The surface this binder covers belongs to a eukaryotic Par3/HAL N-terminal domain-containing protein. It takes in one face of a helix, the loop and short helical turn that follow, and an extended stretch near the end of the chain.

Here is the target's sequence: MKINVHLKEKTFSVSCGSGEQRVIWLAHVALARYDNNFGLELGVPKGLKTDDGEALDPEGIIHEVLEDGQHVWVVLKGFEVNPIKVSNN

And here is the starting minibinder, 93 residues long: SGGLEPLSEEELKELERIVNYIAQRIKHLYPDAEIEAEIDKYGNAVISVKSKEKLDLEFMPKNLNDNFEITEKEYENGGRTVRIKIRRKPKQQ

Backbone model:
């Protein structure tokens, strides 16, 4: 099955096979495809919504909550400063 | 590794930003994950992820930007641990 994922001005036809992935996975795929920068300028996805504005459960299973060819829209969360432990050798 | 030229301060900051962003993306997808990262001054990085869930990060492409790429994703512990290796892209013409 394929889902049409809208991210900003672009739309991606994402093939998800039998749709066993979680809904939020679609946003991560779209971000990875958006530009040659792995979406580094866009931040972290918050979730996805349908064309009527209803928020999807990010942990929902694709084939259970979406139909083949359905359109969804990525909602971006933005950036946060999160410390990670970085060793400089 | 020996023989490589160290990153500039700007290049090191860029690598730190990339690693931090990838960690944020993984934490968003797997909220229970524990994430640690190591960066060296030669442009190598390792992001270590541990989760109670089986990790699937195969959607992540090799290319990250003009300067850095993912070279390996090593899954262990039944897929509940992954090590993501990042390296500087070759620049030789």
């Amino acid at each position: 099955m394929k889902i049409n994922v809208h991210l900003k001005e672009k739309t991606f036809s994402v093939s998800c096979g039998s749709g066993e992935q979680r809904v939020i996975w679609l946003a991560h795929v779209a971000l990875a495809r958006y530009d040659n920068n792995f979406g580094l300028e866009l931040g972290v996805p918050k979730g996805l919504k349908t064309d009527d504005g209803e928020a999807l459960d990010p942990e929902g299973i694709i084939h259970e909550v979406l139909e083949d060819g359905q359109h969804v829209w990525v909602v971006l969360k933005g950036f946060e400063v999160n410390p990670i432990k970085v060793s400089n050798n | 590794s020996g023989g490589l030229e160290p990153l500039s301060e700007e290049e090191l900051k860029e690598l730190e930003r990339i690693v931090n962003y990838i960690a944020q993306r993984i934490k968003h997808l797997y909220p229970d994950a524990e994430i640690e990262a190591e960066i060296d001054k030669y442009g190598n990085a390792v992001i270590s992820v541990k989760s109670k869930e089986k990790l699937d990060l195969e959607f992540m492409p090799k290319n990250l930007n003009d300067n850095f790429e993912i070279t390996e994703k090593e899954y262990e512990n039944g897929g509940r641990t992954v090590r993501i290796k990042i390296r500087r892209k070759p620049k030789q013409q």

All structures and effects on binding are computed, with none measured in the laboratory. Each candidate adds one mutation to the running best and is compared with it.

We begin with A37Y, in the binder's first strand, and predicted binding is essentially unchanged. Tyrosine offers far more surface than alanine, but neither version can be placed reliably on the target, so we have no contacts to compare. The starting design stays.

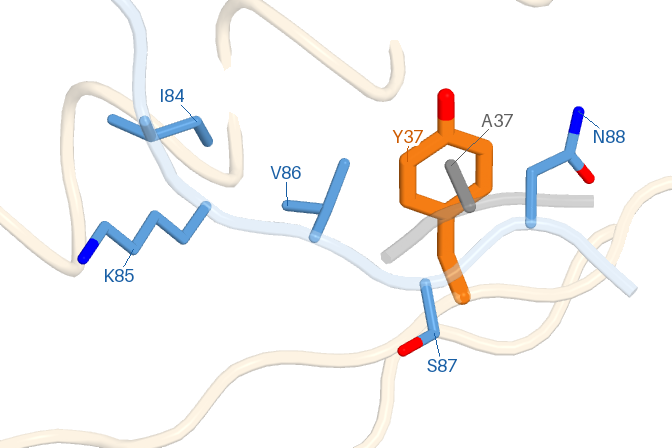
A37Y beside target residues I84 to N88, with the old side chain in gray, the new one in orange and the target's residues in blue. Only one of the repeated predictions is pictured each time, with dashes for its possible hydrogen bonds; the text follows the consensus of the predictions, so the two can differ.

One position earlier, E36P also leaves the prediction level. Proline removes a charge and restricts the strand's backbone, yet the binder still has no well-defined position on the target, and we keep the glutamate.

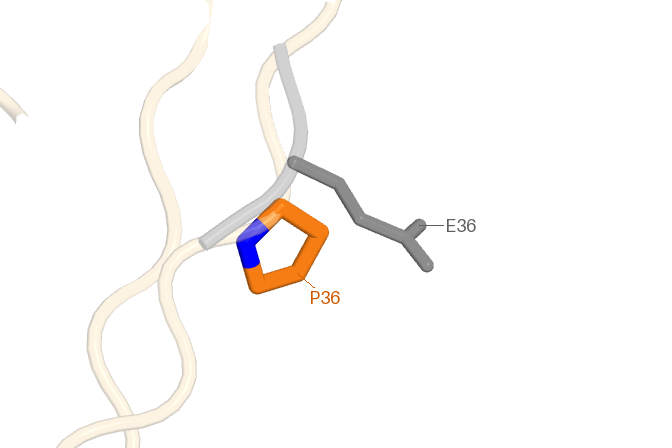
E36P, with no target residue near enough to be drawn.

P61V takes a proline out of a binder loop, for neither a predicted gain nor a loss. Valine allows the backbone more freedom, but how the two proteins meet remains uncertain. Proline stays.

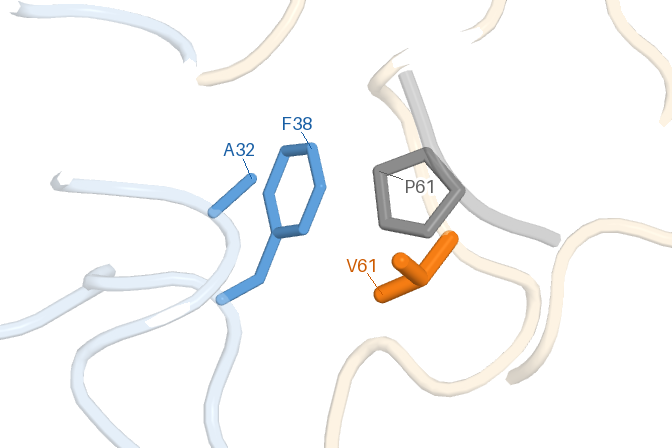
P61V with target residues A32 and F38.

In another loop, K41N makes no appreciable difference to predicted binding. A long, positive side chain becomes a short, neutral one, and the arrangement of the complex is still unresolved. We continue from the starting sequence.

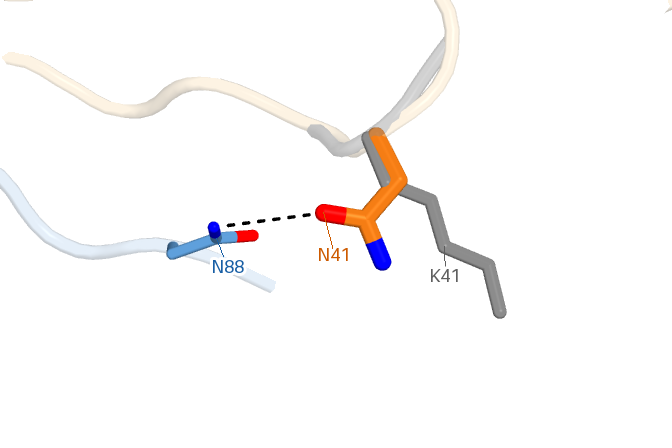
K41N with target residue N88.

Now take L29I, in the binder's first helix, which brings a large predicted gain. The binder settles into a definite position, with I29 against W25 and H28 of the target's helix. Leucine and isoleucine are the same size and differ in where they branch, so shape may be what matters, though we have no trustworthy leucine contacts for comparison. This becomes the running best.

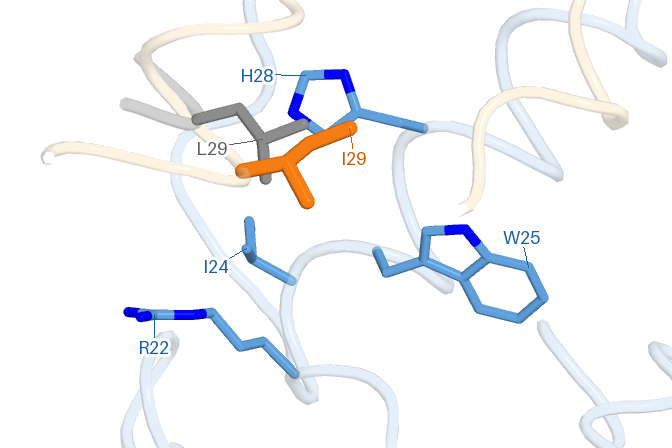
L29I among target residues R22, I24, W25 and H28.

With F59N, in a binder loop, the result is a large predicted loss. The phenylalanine lies across W25, H28, V29 and A32 on the target's helix; with asparagine, the binder no longer has a reliable placement. A small polar amide is presumably a poor cover for this largely hydrophobic patch. We keep F59.

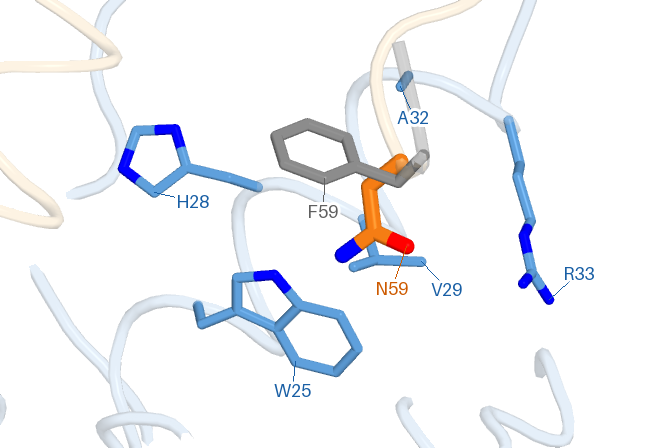
F59N with target residues W25, H28, V29, A32 and R33.

Back on the first helix, Y21H gives a predicted loss. Tyrosine rests against target F38, G39, L40 and G43 and hydrogen-bonds to the backbone of both glycines. Histidine touches L40, G43 and F79 and makes neither bond, perhaps for lack of reach. New contacts appear elsewhere, with target I84, S87 and N88, but apparently do not compensate, so tyrosine stays.

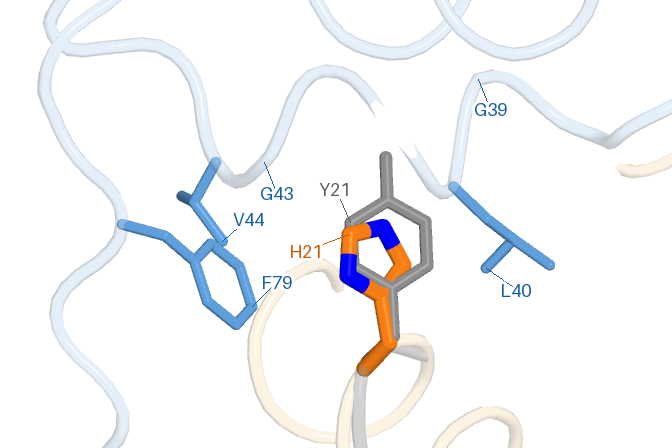
Y21H near target residues G39, L40, G43, V44 and F79.

Further along that helix, H28N yields a predicted gain. Both chains happen to have a histidine at 28: the binder's touches target I24, H28, V44 and P45 and hydrogen-bonds to target H28. Asparagine keeps that bond and adds one to the backbone of P45, suggesting that a compact amide suits the site. Binder Q24 also gains a hydrogen bond to the backbone of target E80, and binder A23 meets target I84. We carry H28N forward.

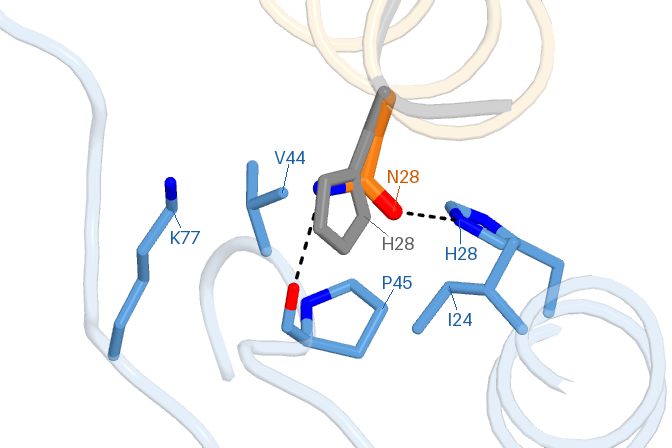
The binder's H28N with target residues I24, H28, V44, P45 and K77.

The loop mutation M60F produces a predicted gain. Old and new side chains both lean on target F38, and an aromatic ring plausibly fits that neighbour better than flexible methionine does. The gain comes even though binder I18, R25 and N63 lose contacts with target L40, F38 and N36, respectively. M60F joins L29I and H28N in the running best.

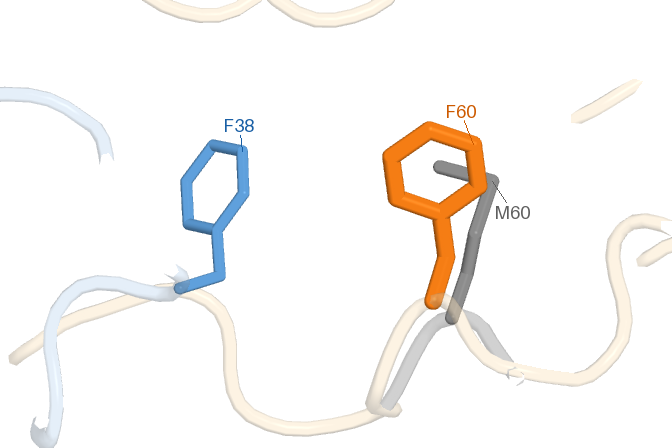
M60F beside target residue F38.

Y21H returns on this new background, and predicted binding holds about steady. Histidine again gives up the hydrogen bonds to target G39 and G43, but this time it retains contact with F38, alongside L40 and G43. That may soften the change, and it reminds us that a mutation's effect can depend on the rest of the sequence. The running best keeps Y21.

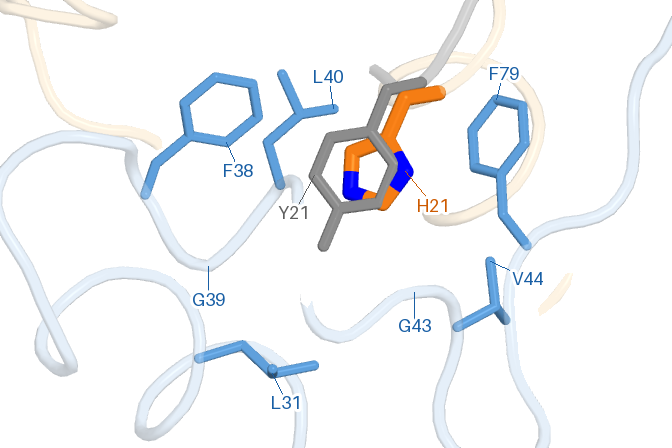
Y21H with target residues including F38, G39, L40, G43 and F79.

On the first strand, A37S is neutral in the prediction. Alanine's backbone hydrogen-bonds to the backbones of target K85 and S87, whereas serine makes no lasting contact. Other binder residues also slip away from target I84 and V86. The contacts do not explain why this costs so little. We stay with alanine.

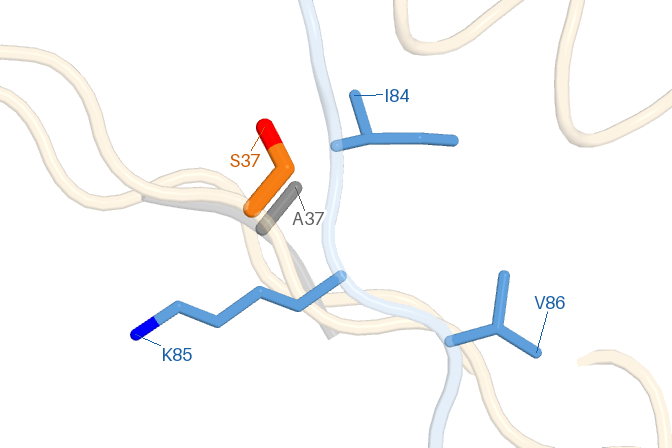
A37S alongside target residues I84, K85 and V86.

E53K reverses a charge in a binder loop and leads to a predicted loss. Glutamate forms a salt bridge with target R22. Lysine still touches that arginine, but now positive sits next to positive. Trading attraction for repulsion is the likely cost, and E53 is retained.

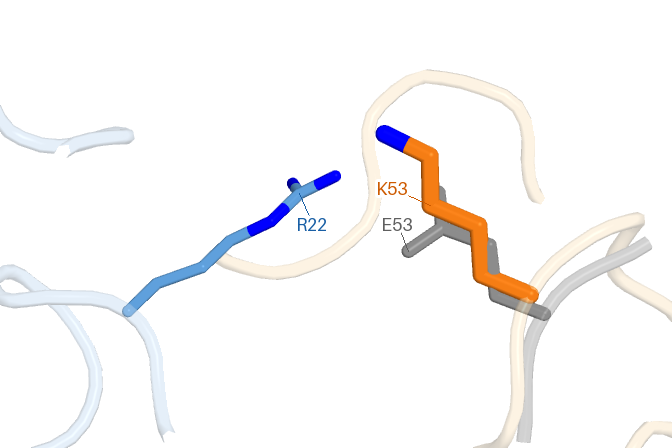
E53K beside target residue R22.

For F59S, we see a large predicted loss. The ring that covers target W25, H28 and V29 is gone, and the binder's position becomes uncertain. Serine, like asparagine, is probably too small and polar for this face of the helix. The candidate is set aside.

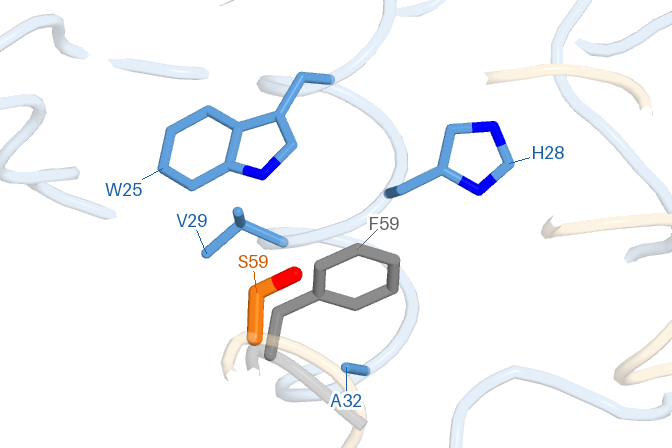
F59S with target residues W25, H28, V29 and A32.

F59W puts a bigger aromatic group at the same position, and the predicted loss is again large. Tryptophan keeps target W25 and H28 but exchanges V29 for F38, while binder I18 regains target L40. Being hydrophobic and aromatic is apparently not enough: the site seems to favor phenylalanine's particular size and shape, and we keep it.

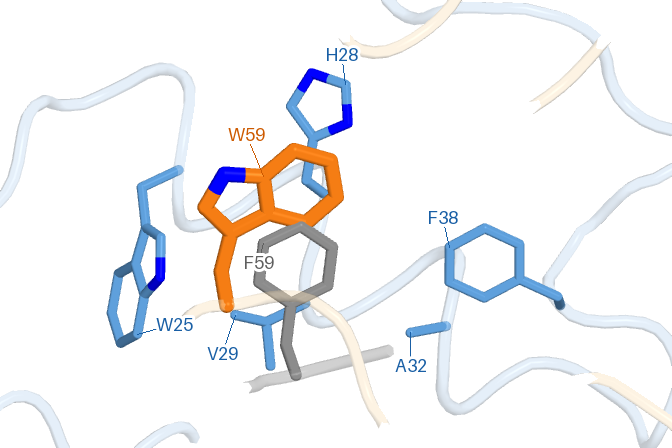
F59W among target residues W25, H28, V29, A32 and F38.

In the binder's first helix, N28F causes a large predicted loss. Asparagine hydrogen-bonds to target H28 and the backbone of P45; with phenylalanine, no dependable arrangement emerges. Its side chain is bulkier than asparagine or the original histidine and cannot make their hydrogen bonds, and either difference could be responsible. N28 remains.

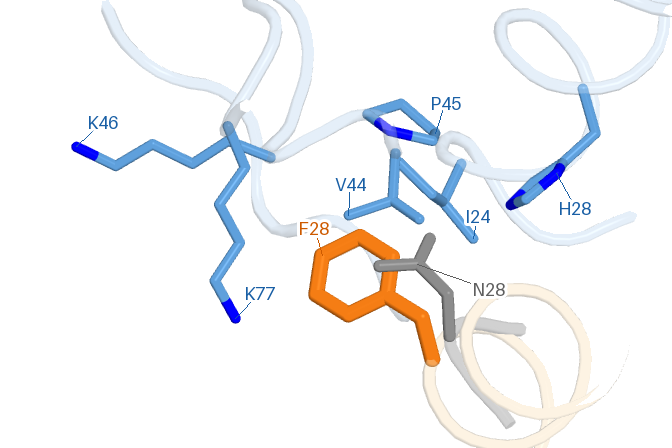
N28F with target residues I24, H28, V44, P45, K46 and K77.

P31E, in the loop after that helix, leaves predicted binding about where it is. Proline only grazes target R22 and E59. Glutamate brings a negative charge close to E59, but at the rim of the interface, water may screen the repulsion. The mutation is not carried forward.

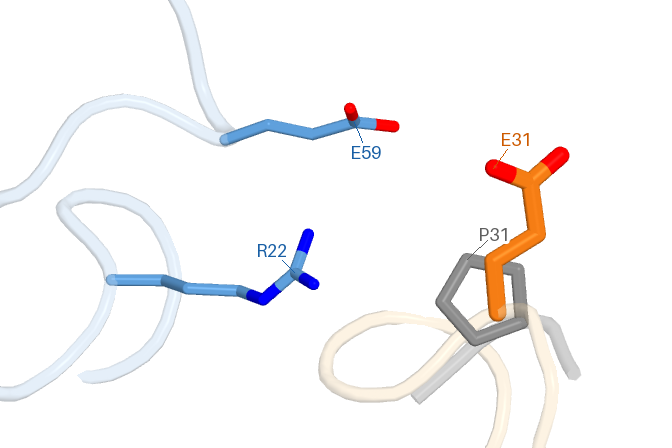
P31E near target residues R22 and E59.

Enlarging a loop residue with F60W results in a predicted loss. Both rings touch target F38, but with tryptophan, binder Q24 and A37 lose their hydrogen bonds to the backbones of target E80 and K85. The extra bulk may nudge the binder out of position. Phenylalanine, favored here over both methionine and tryptophan, stays.

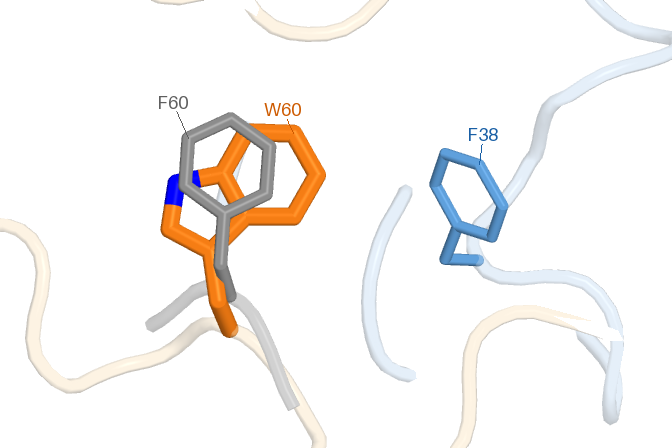
F60W beside target residue F38.

On the strand, A37F comes out even in predicted binding. Alanine's backbone hydrogen bonds to target K85 and S87 give way to packing against I84, K85 and V86, and binder I35 loses touch with target I84. One kind of contact might replace another, but since serine is also tolerated, this position may simply be permissive. We keep A37.

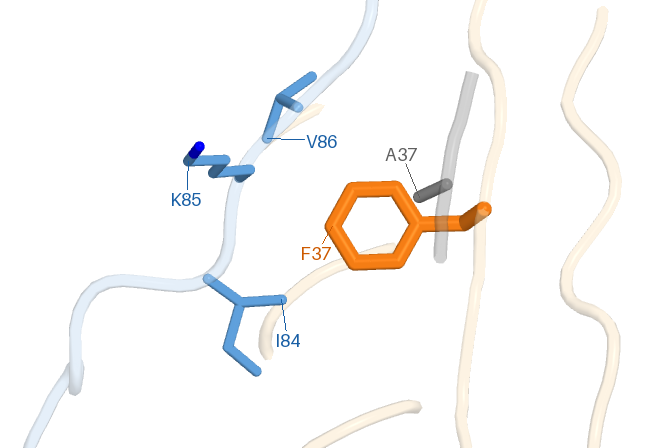
A37F alongside target residues I84, K85 and V86.

L64N makes a binder loop residue polar, and a large predicted loss follows. Leucine sits against target F38. Asparagine still touches that ring and adds a backbone hydrogen bond with target N37, while contacts shift elsewhere, including losses at target P45, I84 and K85. An amide is probably a poor substitute for hydrocarbon beside F38, even with the extra bond. Leucine stays.

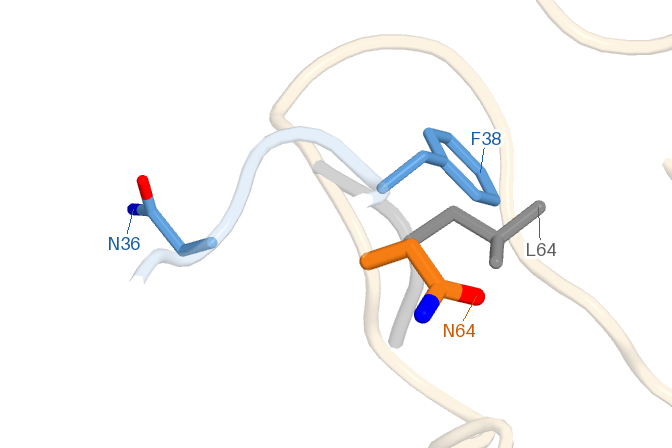
L64N with target residues N36 and F38.

The best design overall therefore carries L29I, H28N and M60F, a large predicted gain over the start, and its modelled interface is well defined.

Here is its sequence: SGGLEPLSEEELKELERIVNYIAQRIKNIYPDAEIEAEIDKYGNAVISVKSKEKLDLEFFPKNLNDNFEITEKEYENGGRTVRIKIRRKPKQQ

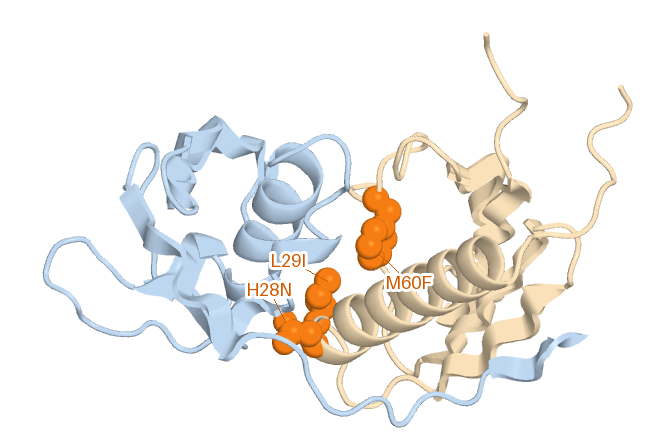
The whole final complex, with the target in pale blue, the binder in pale orange and the side chains that differ from the start as orange spheres.

So what does this target want from a binder? Against its helix, around W25, H28 and V29, the predictions favor hydrophobic side chains of particular shapes: isoleucine at binder position 29 and phenylalanine at 59. Around target F38, they favor phenylalanine at binder position 60 and leucine at 64, within a nonpolar cluster that also includes the binder's I18, Y21, I22 and P61.

The favored polar residues have specific partners. Asparagine at binder position 28 hydrogen-bonds to target H28 and the backbone of P45, and glutamate at 53 pairs with target R22. Tyrosine is the safer choice at binder position 21, where it reaches the backbones of target G39 and G43, although histidine matches it in one background. Binder positions 31 and 37 appear more forgiving.

The predictions argue against small polar residues at binder position 59, asparagine at 64, phenylalanine at 28 and a positive charge facing target R22. They also discourage enlarging either phenylalanine, at 59 or 60, to tryptophan: on this surface, the fit of a side chain appears to count for more than its bulk.